Antibody Fv mutants against a bacterial carrier domain-containing protein

The target is a bacterial carrier domain-containing protein: MDLEKKMELLSELLELEISDFSPETNLDDLEEWDSLAAISYVVMMDEEFGIVANPDDIKKFKTIQDILDTMN

The starting Fv, numbered sequentially along each chain: VH: EVQLVESGGGLVQPGGSLRLSCAASGFTFSIRNMNWVRQAPGKGLEWVGQIQAKILGGTTHYAESVKGRFTISRDDSKNSLYLQMNSLKTEDTAVYYCARSMHRDQNSIDYWGQGTTVTVSS VL: DIVMTQTPLSLSVTPGQPASISCKSSQSLLNSNGKNLLNWVLQKPGQSPQRLIYEASKRASGVPDRFSGSGSGTDFTLKISRVEAEDVGVYYCMQSLTYPTFGQGTKLEIK

The predicted pose of the binder on its target:
Amino acid sequence: MDLEKKMELLSELLELEISDFSPETNLDDLEEWDSLAAISYVVMMDEEFGIVANPDDIKKFKTIQDILDTMN
Amino acid sequence: EVQLVESGGGLVQPGGSLRLSCAASGFTFSIRNMNWVRQAPGKGLEWVGQIQAKILGGTTHYAESVKGRFTISRDDSKNSLYLQMNSLKTEDTAVYYCARSMHRDQNSIDYWGQGTTVTVSS
Amino acid sequence: DIVMTQTPLSLSVTPGQPASISCKSSQSLLNSNGKNLLNWVLQKPGQSPQRLIYEASKRASGVPDRFSGSGSGTDFTLKISRVEAEDVGVYYCMQSLTYPTFGQGTKLEIK
Repeated sequence: MDLEKKMELLSELLELEISDFSPETNLDDLEEWDSLAAISYVVMMDEEFGIVANPDDIKKFKTIQDILDTMN
Repeated sequence: EVQLVESGGGLVQPGGSLRLSCAASGFTFSIRNMNWVRQAPGKGLEWVGQIQAKILGGTTHYAESVKGRFTISRDDSKNSLYLQMNSLKTEDTAVYYCARSMHRDQNSIDYWGQGTTVTVSS
Repeated sequence: DIVMTQTPLSLSVTPGQPASISCKSSQSLLNSNGKNLLNWVLQKPGQSPQRLIYEASKRASGVPDRFSGSGSGTDFTLKISRVEAEDVGVYYCMQSLTYPTFGQGTKLEIK
């Protein structure tokens, strides 16, 4: 899946326009990255990528790029 | 991009049944509440009902005008929403829209399908 | 059910002139987080509905900035600063505090 599609999936999950965030965006600056977003990320990873997300790794995410790196 | 495509509309007699489908793409369907909204010819919009995403409660809710006659279901493995309509009345004649809820405002609608037409007539 | 009342029900506007549509709810749409759960929807001729405004004043993606929403509690307004030909259609307000209910619609025409 290319970067453009990954960014579209995150845009829908966070309910942010693509222009409102970037791979470098710090998750601590996004109020949209909350417990609902984390649970939704787990579902998205299973359904779109067939991956069971590791809770310890989710805790370590600092930027949007950290999330993107898992979406393979 | 988000797409919602309804199908299954047609002509049916009063007392009959019809099943509508909505195929979703471009988003993670299983985390969104989904709605049916209808519009009778020449009339305004009327919410029909909602099915919640499992992570948001997984329950169904209906407008009083259709309660007991209509059943909303979903199949997350097929990215599909359904509306089973039984005991149809002439006042159920409408265009039926599949509608996706916002994630953070669970009753606000952010995307609409193209609609499918149901005509209930003798 | 929360009753939504729109005025006017029909509006005829010269291109380039402003337009304003009022929506009143039978009870406050302010939620516990301080957000007004009022939405505006446009249905252009022959098309399905599309979202314009959510949370009373936030424009949906792709909506021109000549559209603005305002109000709180029970009284809400949609304004179009300069009406264009592409703005014709029926405008609905919709509350999302509970399961959705819609206003009757306001038909906007160019004269």

All structures and binding effects described here are computed predictions, not measurements.

1. Heavy-chain I55M replaces a CDR-H2 isoleucine that rests against target Ile39. It yields a binder predicted to grip the target about as firmly as the starting design, which remains the reference. Methionine also lies against Ile39, so this contact seems to accept either a branched or a flexible hydrophobic side chain.

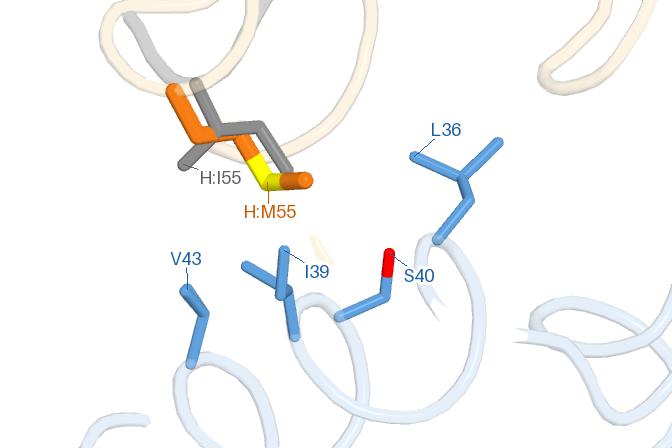
Heavy-chain I55M beside target Leu36, Ile39, Ser40 and Val43, with the old side chain gray, the new one orange and target residues blue. The close-ups each come from a single predicted structure, whose polar contacts are dashed; the text follows the consensus of the predictions, so the two can differ.

2. Heavy-chain I31T changes the CDR-H1 isoleucine that packs against Ser40 and Val43 on a target helix. The prediction is weakened binding relative to the reference. The mutant cannot be placed reliably, but threonine is smaller and more polar, and probably covers the nonpolar surface of Val43 less well.

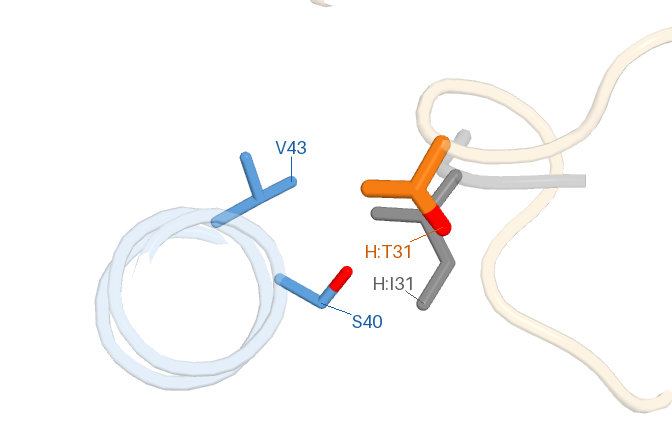
Heavy-chain I31T with target Ser40 and Val43.

3. Heavy-chain I31H/I55T alters both isoleucines, which together cover target Ile39, Ser40 and Val43. When the pair is introduced into the reference, predicted binding is greatly weakened. No dependable binding geometry emerges. Putting polar groups along this largely hydrophobic stretch of helix is a plausible cause, though the cost cannot be divided between the mutations.

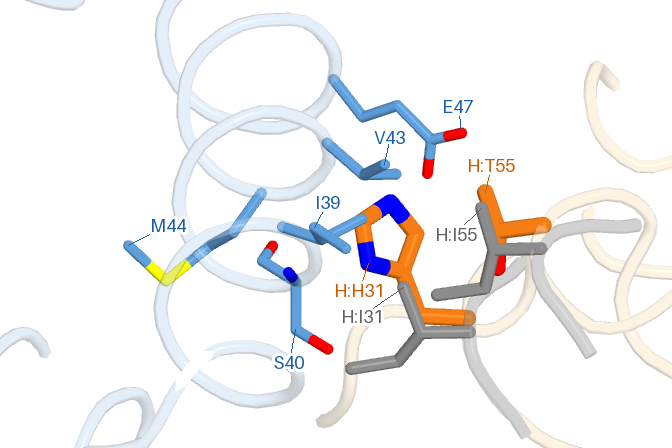
Heavy-chain I31H/I55T laid onto the reference pose, with target Ile39, Ser40, Val43, Met44 and Glu47.

4. Heavy-chain H103Q replaces a CDR-H3 histidine that packs against target Glu15 and Leu36, hydrogen-bonds to Ser40 and bonds through its own backbone to Glu15. Carrying it, the Fv is predicted to bind much like the reference. Glutamine keeps the packing and the backbone bond but gives up Ser40, which suggests that this hydrogen bond is dispensable.

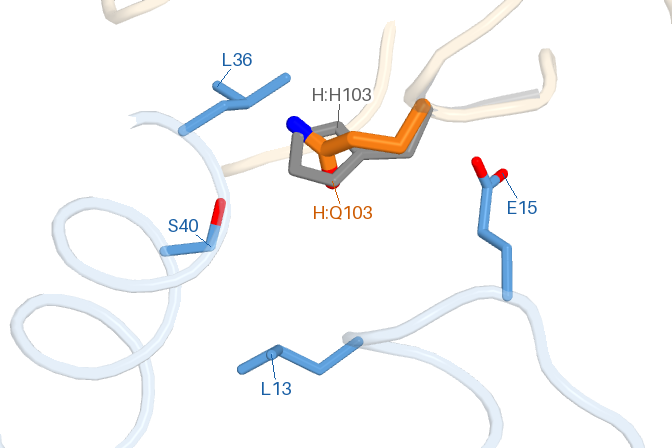
Heavy-chain H103Q with target Leu13, Glu15, Leu36 and Ser40.

5. Heavy-chain L56F/S101N changes a CDR-H2 leucine that only grazes target Leu36 and a CDR-H3 serine with no persistent target contact. The resulting mutant is modelled as about as tight a binder as the reference. Phenylalanine does pack against Leu36, while asparagine finds no lasting partner. The extra contact may be too peripheral to matter.

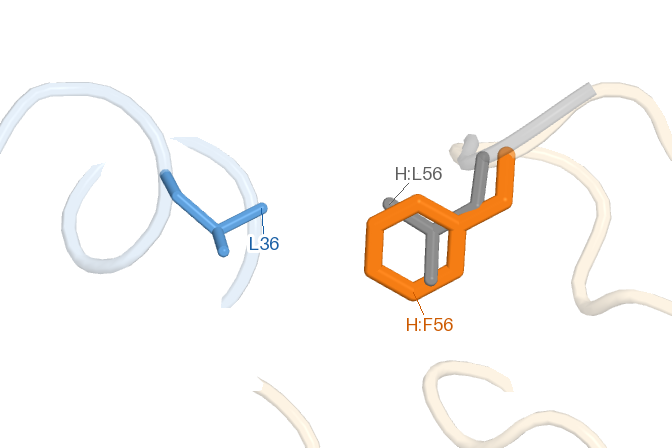
Heavy-chain L56F with target Leu36.

6. Light-chain S61N replaces a CDR-L2 serine hydrogen-bonded to Glu17 in a target loop. The mutant is computed to be about as good a binder as the reference. Asparagine keeps the bond and adds packing against Glu17, apparently doing much the same job as serine.

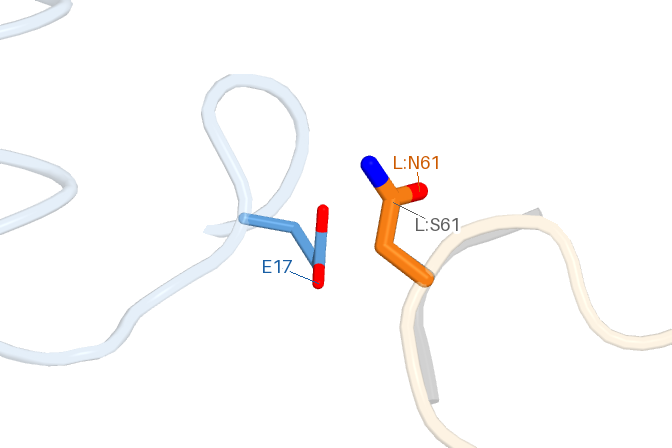
Light-chain S61N with target Glu17.

7. Heavy-chain H103S/R104Y changes the histidine contacting target Glu15, Leu36 and Ser40, along with its neighbour. That arginine forms a salt bridge with target Asp34, packs against Glu32 and hydrogen-bonds to its backbone, and bonds through its own backbone to Glu15. The pair yields a binder predicted to grip far less firmly than the reference. Its placement is uncertain. Serine offers little packing surface and tyrosine has no positive charge for Asp34, so either could be responsible.

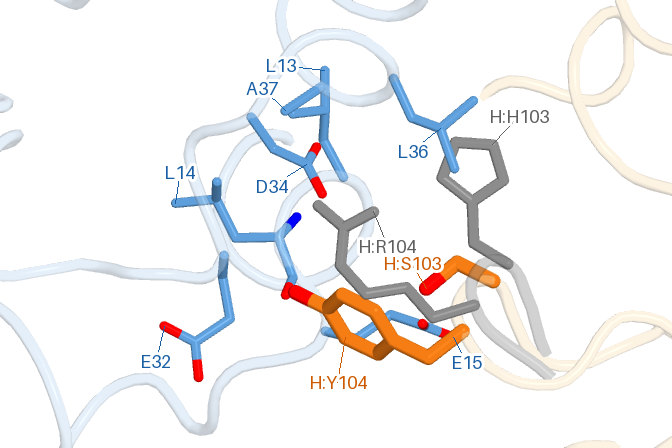
Heavy-chain H103S/R104Y laid onto the reference pose, near target Glu15, Glu32, Asp34 and Leu36.

8. Heavy-chain L56M/R104Y replaces the leucine at the edge of target Leu36 and the arginine engaging Glu15, Glu32 and Asp34. The prediction is sharply weakened binding relative to the reference, and the new contacts cannot be assigned. With heavy-chain His103 intact this time, suspicion falls on losing the arginine from the acidic loop, although the methionine's effect is not separated out.

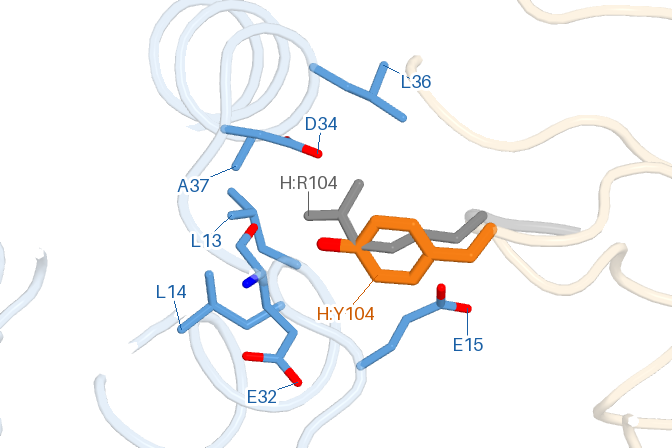
Heavy-chain R104Y laid onto the reference pose, near target Glu15, Glu32 and Asp34.

9. Heavy-chain S30T/R104K makes conservative exchanges at the CDR-H1 serine hydrogen-bonded to target Glu47 and the arginine paired with Asp34. When these enter the reference, modelled binding is weakened, and the complex has no well-defined arrangement. Lysine keeps the charge but may not bridge Asp34 and the Glu32 backbone as a guanidinium group can. Threonine's added methyl group could also contribute.

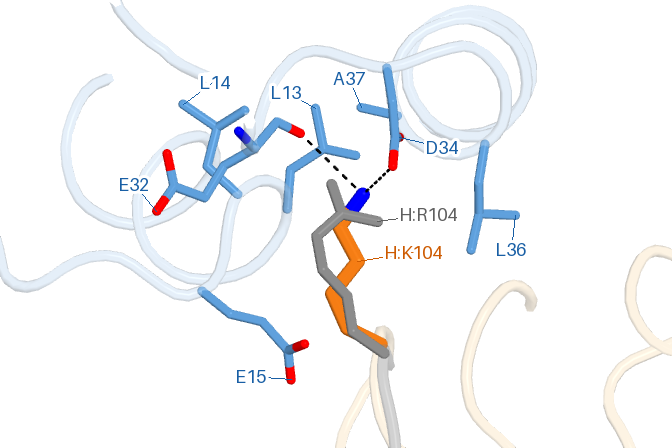
Heavy-chain R104K near target Glu15, Glu32 and Asp34.

10. Heavy-chain R32K/H103L replaces the CDR-H1 arginine that salt-bridges target Glu12 and Glu15 and bonds to the Glu12 backbone, plus the histidine against Glu15, Leu36 and Ser40. Carrying both, the Fv is expected to bind more strongly, and it becomes the reference. Lysine retains all but the Glu12 salt bridge, and leucine all but the Ser40 bond. Elsewhere, heavy-chain Thr28 gains a hydrogen bond to target Glu48, and heavy-chain Ile55 reaches target Ser40. Leucine may suit the nonpolar Leu36 surface, or the loops may settle better together, but neither mutation can take sole credit.

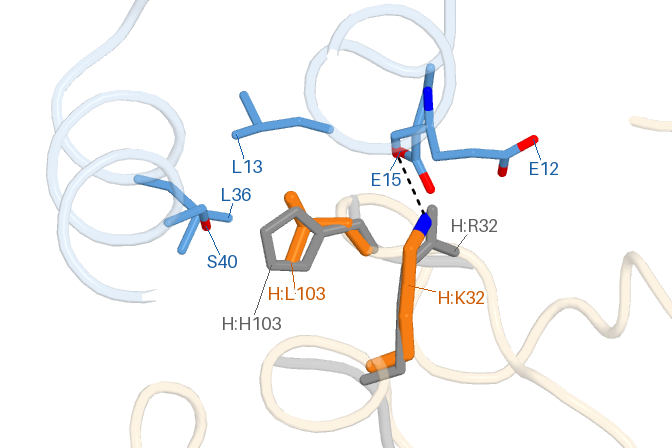
Heavy-chain R32K/H103L with target Glu12, Leu13, Glu15, Leu36 and Ser40.

11. Heavy-chain L103H/Y111R reverts the leucine lying against target Glu15 and Leu36 and replaces a CDR-H3 tyrosine that just brushes Glu12. The resulting binder is predicted to be about as tight as the reference. Histidine recovers the Ser40 bond and arginine forms a salt bridge with Glu12. Target Leu13 gains packing from heavy-chain Ile31 but loses a bond between its backbone and heavy-chain Arg104. The added polar contacts may only repay the cost of shedding water, or the mutations may offset each other.

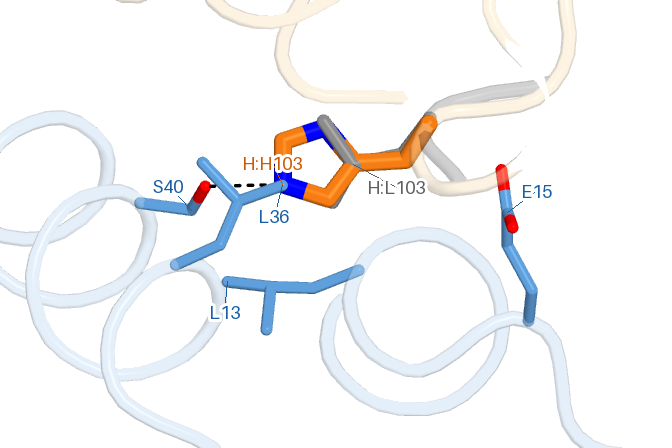
Heavy-chain L103H with target Leu13, Glu15, Leu36 and Ser40.

12. Heavy-chain R100N/R104N removes the CDR-H3 arginines paired with target Glu12 and Asp34 respectively, the latter also contacting Leu13, Glu15 and Glu32. The mutant is computed to be about as good a binder as the reference. Neither asparagine holds a steady contact, and the Fv sits differently on the target. The lost contacts do not explain the tie, which may reflect the other binding mode and says little about whether the original one can spare these arginines.

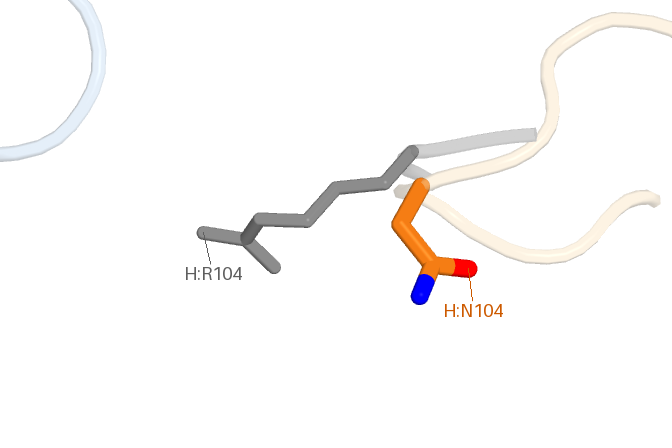
Heavy-chain R104N, with the reference binder laid onto the new pose and no target residue close enough to draw.

13. Heavy-chain I31D puts aspartate where isoleucine packs against target Ser40 and Val43. It yields a binder predicted to grip less firmly than the reference. Aspartate hydrogen-bonds to Ser40, but the packing is gone. Heavy-chain Thr28 trades target Met44 and Glu48 for Val43, heavy-chain Phe27 leaves target Glu12, and heavy-chain Arg104 gains a salt bridge to target Glu15. As with threonine, lost hydrophobic cover is the likely cost, perhaps compounded by bringing negative charge to an acidic target.

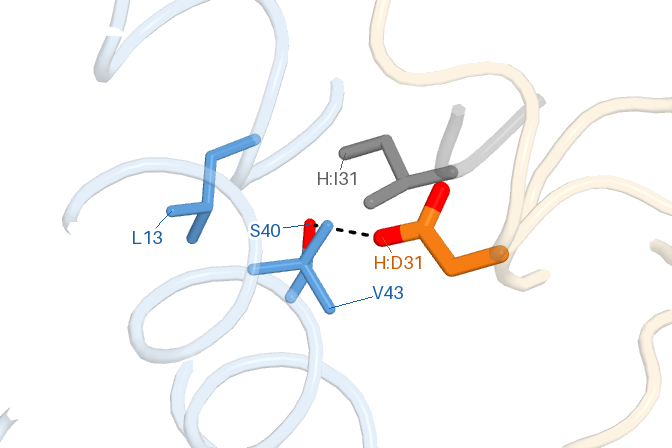
Heavy-chain I31D with target Leu13, Ser40 and Val43.

14. Heavy-chain G26F/Y111M changes a CDR-H1 glycine and a CDR-H3 tyrosine, each in glancing contact with target Glu12. The prediction is essentially unchanged binding relative to the reference. Neither new side chain engages the target consistently, and heavy-chain Ile55 slips off target Ser40. Both mutated positions seem to lie at the fringe of the interface.

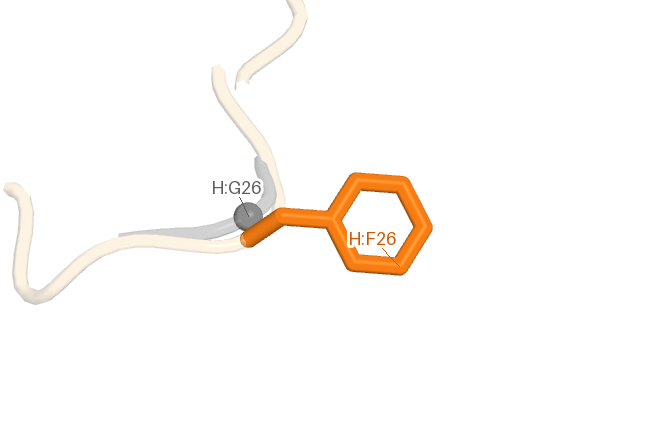
Heavy-chain G26F, with no target residue close enough to draw.

15. Heavy-chain K32L/R104P replaces the lysine that holds target Glu15 and the Glu12 backbone, and the arginine spanning Leu13, Glu15, Glu32 and Asp34. When both are introduced into the reference, predicted binding falls steeply, and the Fv finds no convincing placement. Removing positive charge opposite acidic residues is the likely problem, and proline may also distort CDR-H3 where its backbone bonds to Glu15.

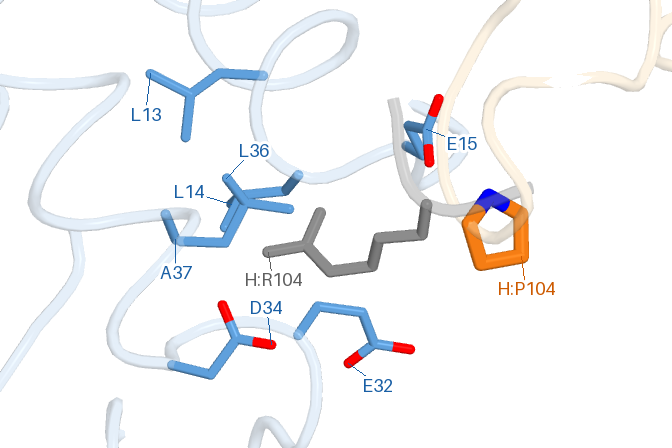
Heavy-chain R104P laid onto the reference pose, near target Leu13, Glu15, Glu32 and Asp34.

16. Heavy-chain F27W/light-chain S61N changes the CDR-H1 phenylalanine lying against target Glu12 and the serine bonded to Glu17. Carrying the pair, the Fv is expected to be a much stronger binder, and it becomes the reference. Tryptophan stays against Glu12, while asparagine both bonds to and packs against Glu17. Heavy-chain Lys32 gains a salt bridge to target Glu12 and heavy-chain Ile31 reaches target Leu13, though heavy-chain Ile55 and Leu103 lose packing against target Ser40 and Glu15 respectively. Since S61N alone is neutral in mutant 6, tryptophan is the likelier source of the gain.

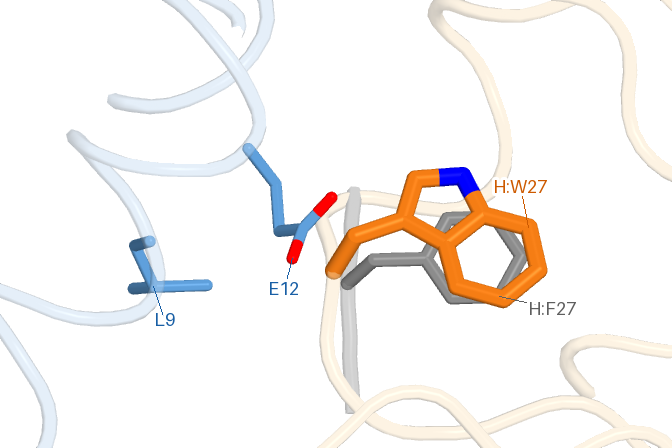
Heavy-chain F27W with target Leu9 and Glu12.

17. Heavy-chain W27F reverts the tryptophan against target Glu12 while keeping light-chain Asn61. The mutant is computed to be a far worse binder than the reference. Phenylalanine still touches Glu12 and heavy-chain Leu103 regains packing against target Glu15, but light-chain Asn61 loses its bond to target Glu17. This isolates tryptophan as important in this background. Its broader ring may cover the Glu12 side chain better and help seat the Fv, although the contacts alone hardly explain so large an effect.

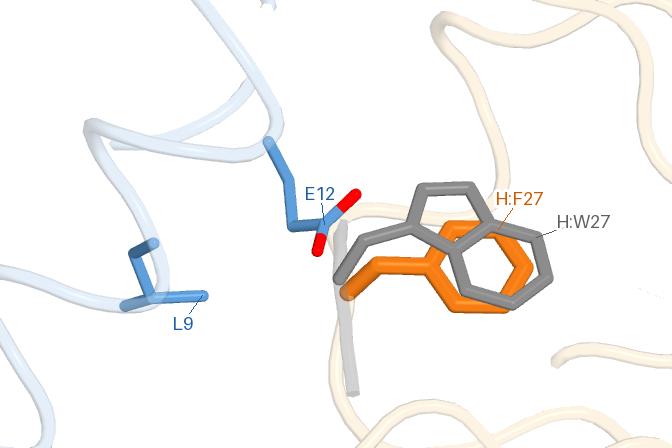
Heavy-chain W27F with target Leu9 and Glu12.

18. Heavy-chain S30A replaces the serine hydrogen-bonded to target Glu47. The resulting binder is predicted to be tighter than the reference, and the mutation is kept. Alanine packs against Glu47 and heavy-chain Ile55 returns to target Ser40, while heavy-chain Arg104 loses its bonds to the backbone of target Leu13 and Leu14. The serine's bond may have been worth little in competition with water, whereas a methyl group can sit against the helix at little desolvation cost.

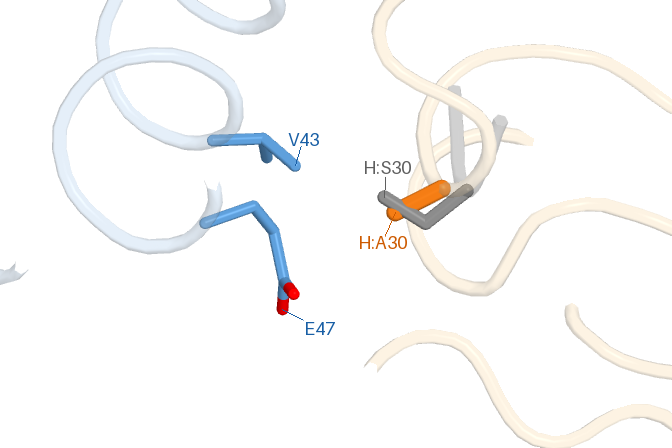
Heavy-chain S30A with target Val43 and Glu47.

The best design overall is mutant 18, which carries heavy-chain F27W/S30A/R32K/H103L and light-chain S61N. It is predicted to bind far better than the starting Fv, and its interface is modelled with confidence.

Its sequence is: VH: EVQLVESGGGLVQPGGSLRLSCAASGWTFAIKNMNWVRQAPGKGLEWVGQIQAKILGGTTHYAESVKGRFTISRDDSKNSLYLQMNSLKTEDTAVYYCARSMLRDQNSIDYWGQGTTVTVSS VL: DIVMTQTPLSLSVTPGQPASISCKSSQSLLNSNGKNLLNWVLQKPGQSPQRLIYEASKRANGVPDRFSGSGSGTDFTLKISRVEAEDVGVYYCMQSLTYPTFGQGTKLEIK

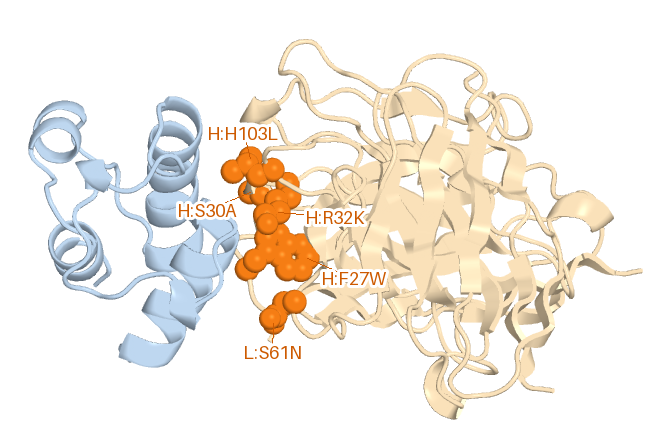
The whole final complex, with the target pale blue, the binder pale orange and the side chains that differ from the start as orange spheres.

The predictions favor a binder that lays nonpolar side chains on this target's helices and meets its acidic residues with positive charge, mainly through CDR-H1 and CDR-H3. The clearest preferences, each backed by a single mutation, are in the heavy chain: a large aromatic Trp27 against target Glu12, a small Ala30 against target Glu47, and a hydrophobic Ile31 over target Leu13, Ser40 and Val43. Heavy-chain position 55 accepts isoleucine or methionine against target Ile39. Heavy-chain position 103 accepts leucine, histidine or glutamine, all of which reach target Leu36 and keep the backbone bond to Glu15.

In the favored pose, heavy-chain Lys32 pairs with target Glu12 and Glu15, heavy-chain Arg100 with target Glu12, and heavy-chain Arg104 with target Asp34 and the Glu32 backbone, though these positions are tested only in double mutants. Light-chain position 61 supplies a small hydrogen-bonding side chain for target Glu17. The predictions argue against polar or acidic residues at heavy-chain position 31, and against replacing heavy-chain Arg104, whose loss always accompanies either weaker computed binding or a different pose. They show no clear benefit from the changes tried at heavy-chain positions 26, 56 and 111, and an extra hydrogen bond or salt bridge is not by itself a sign of a better design.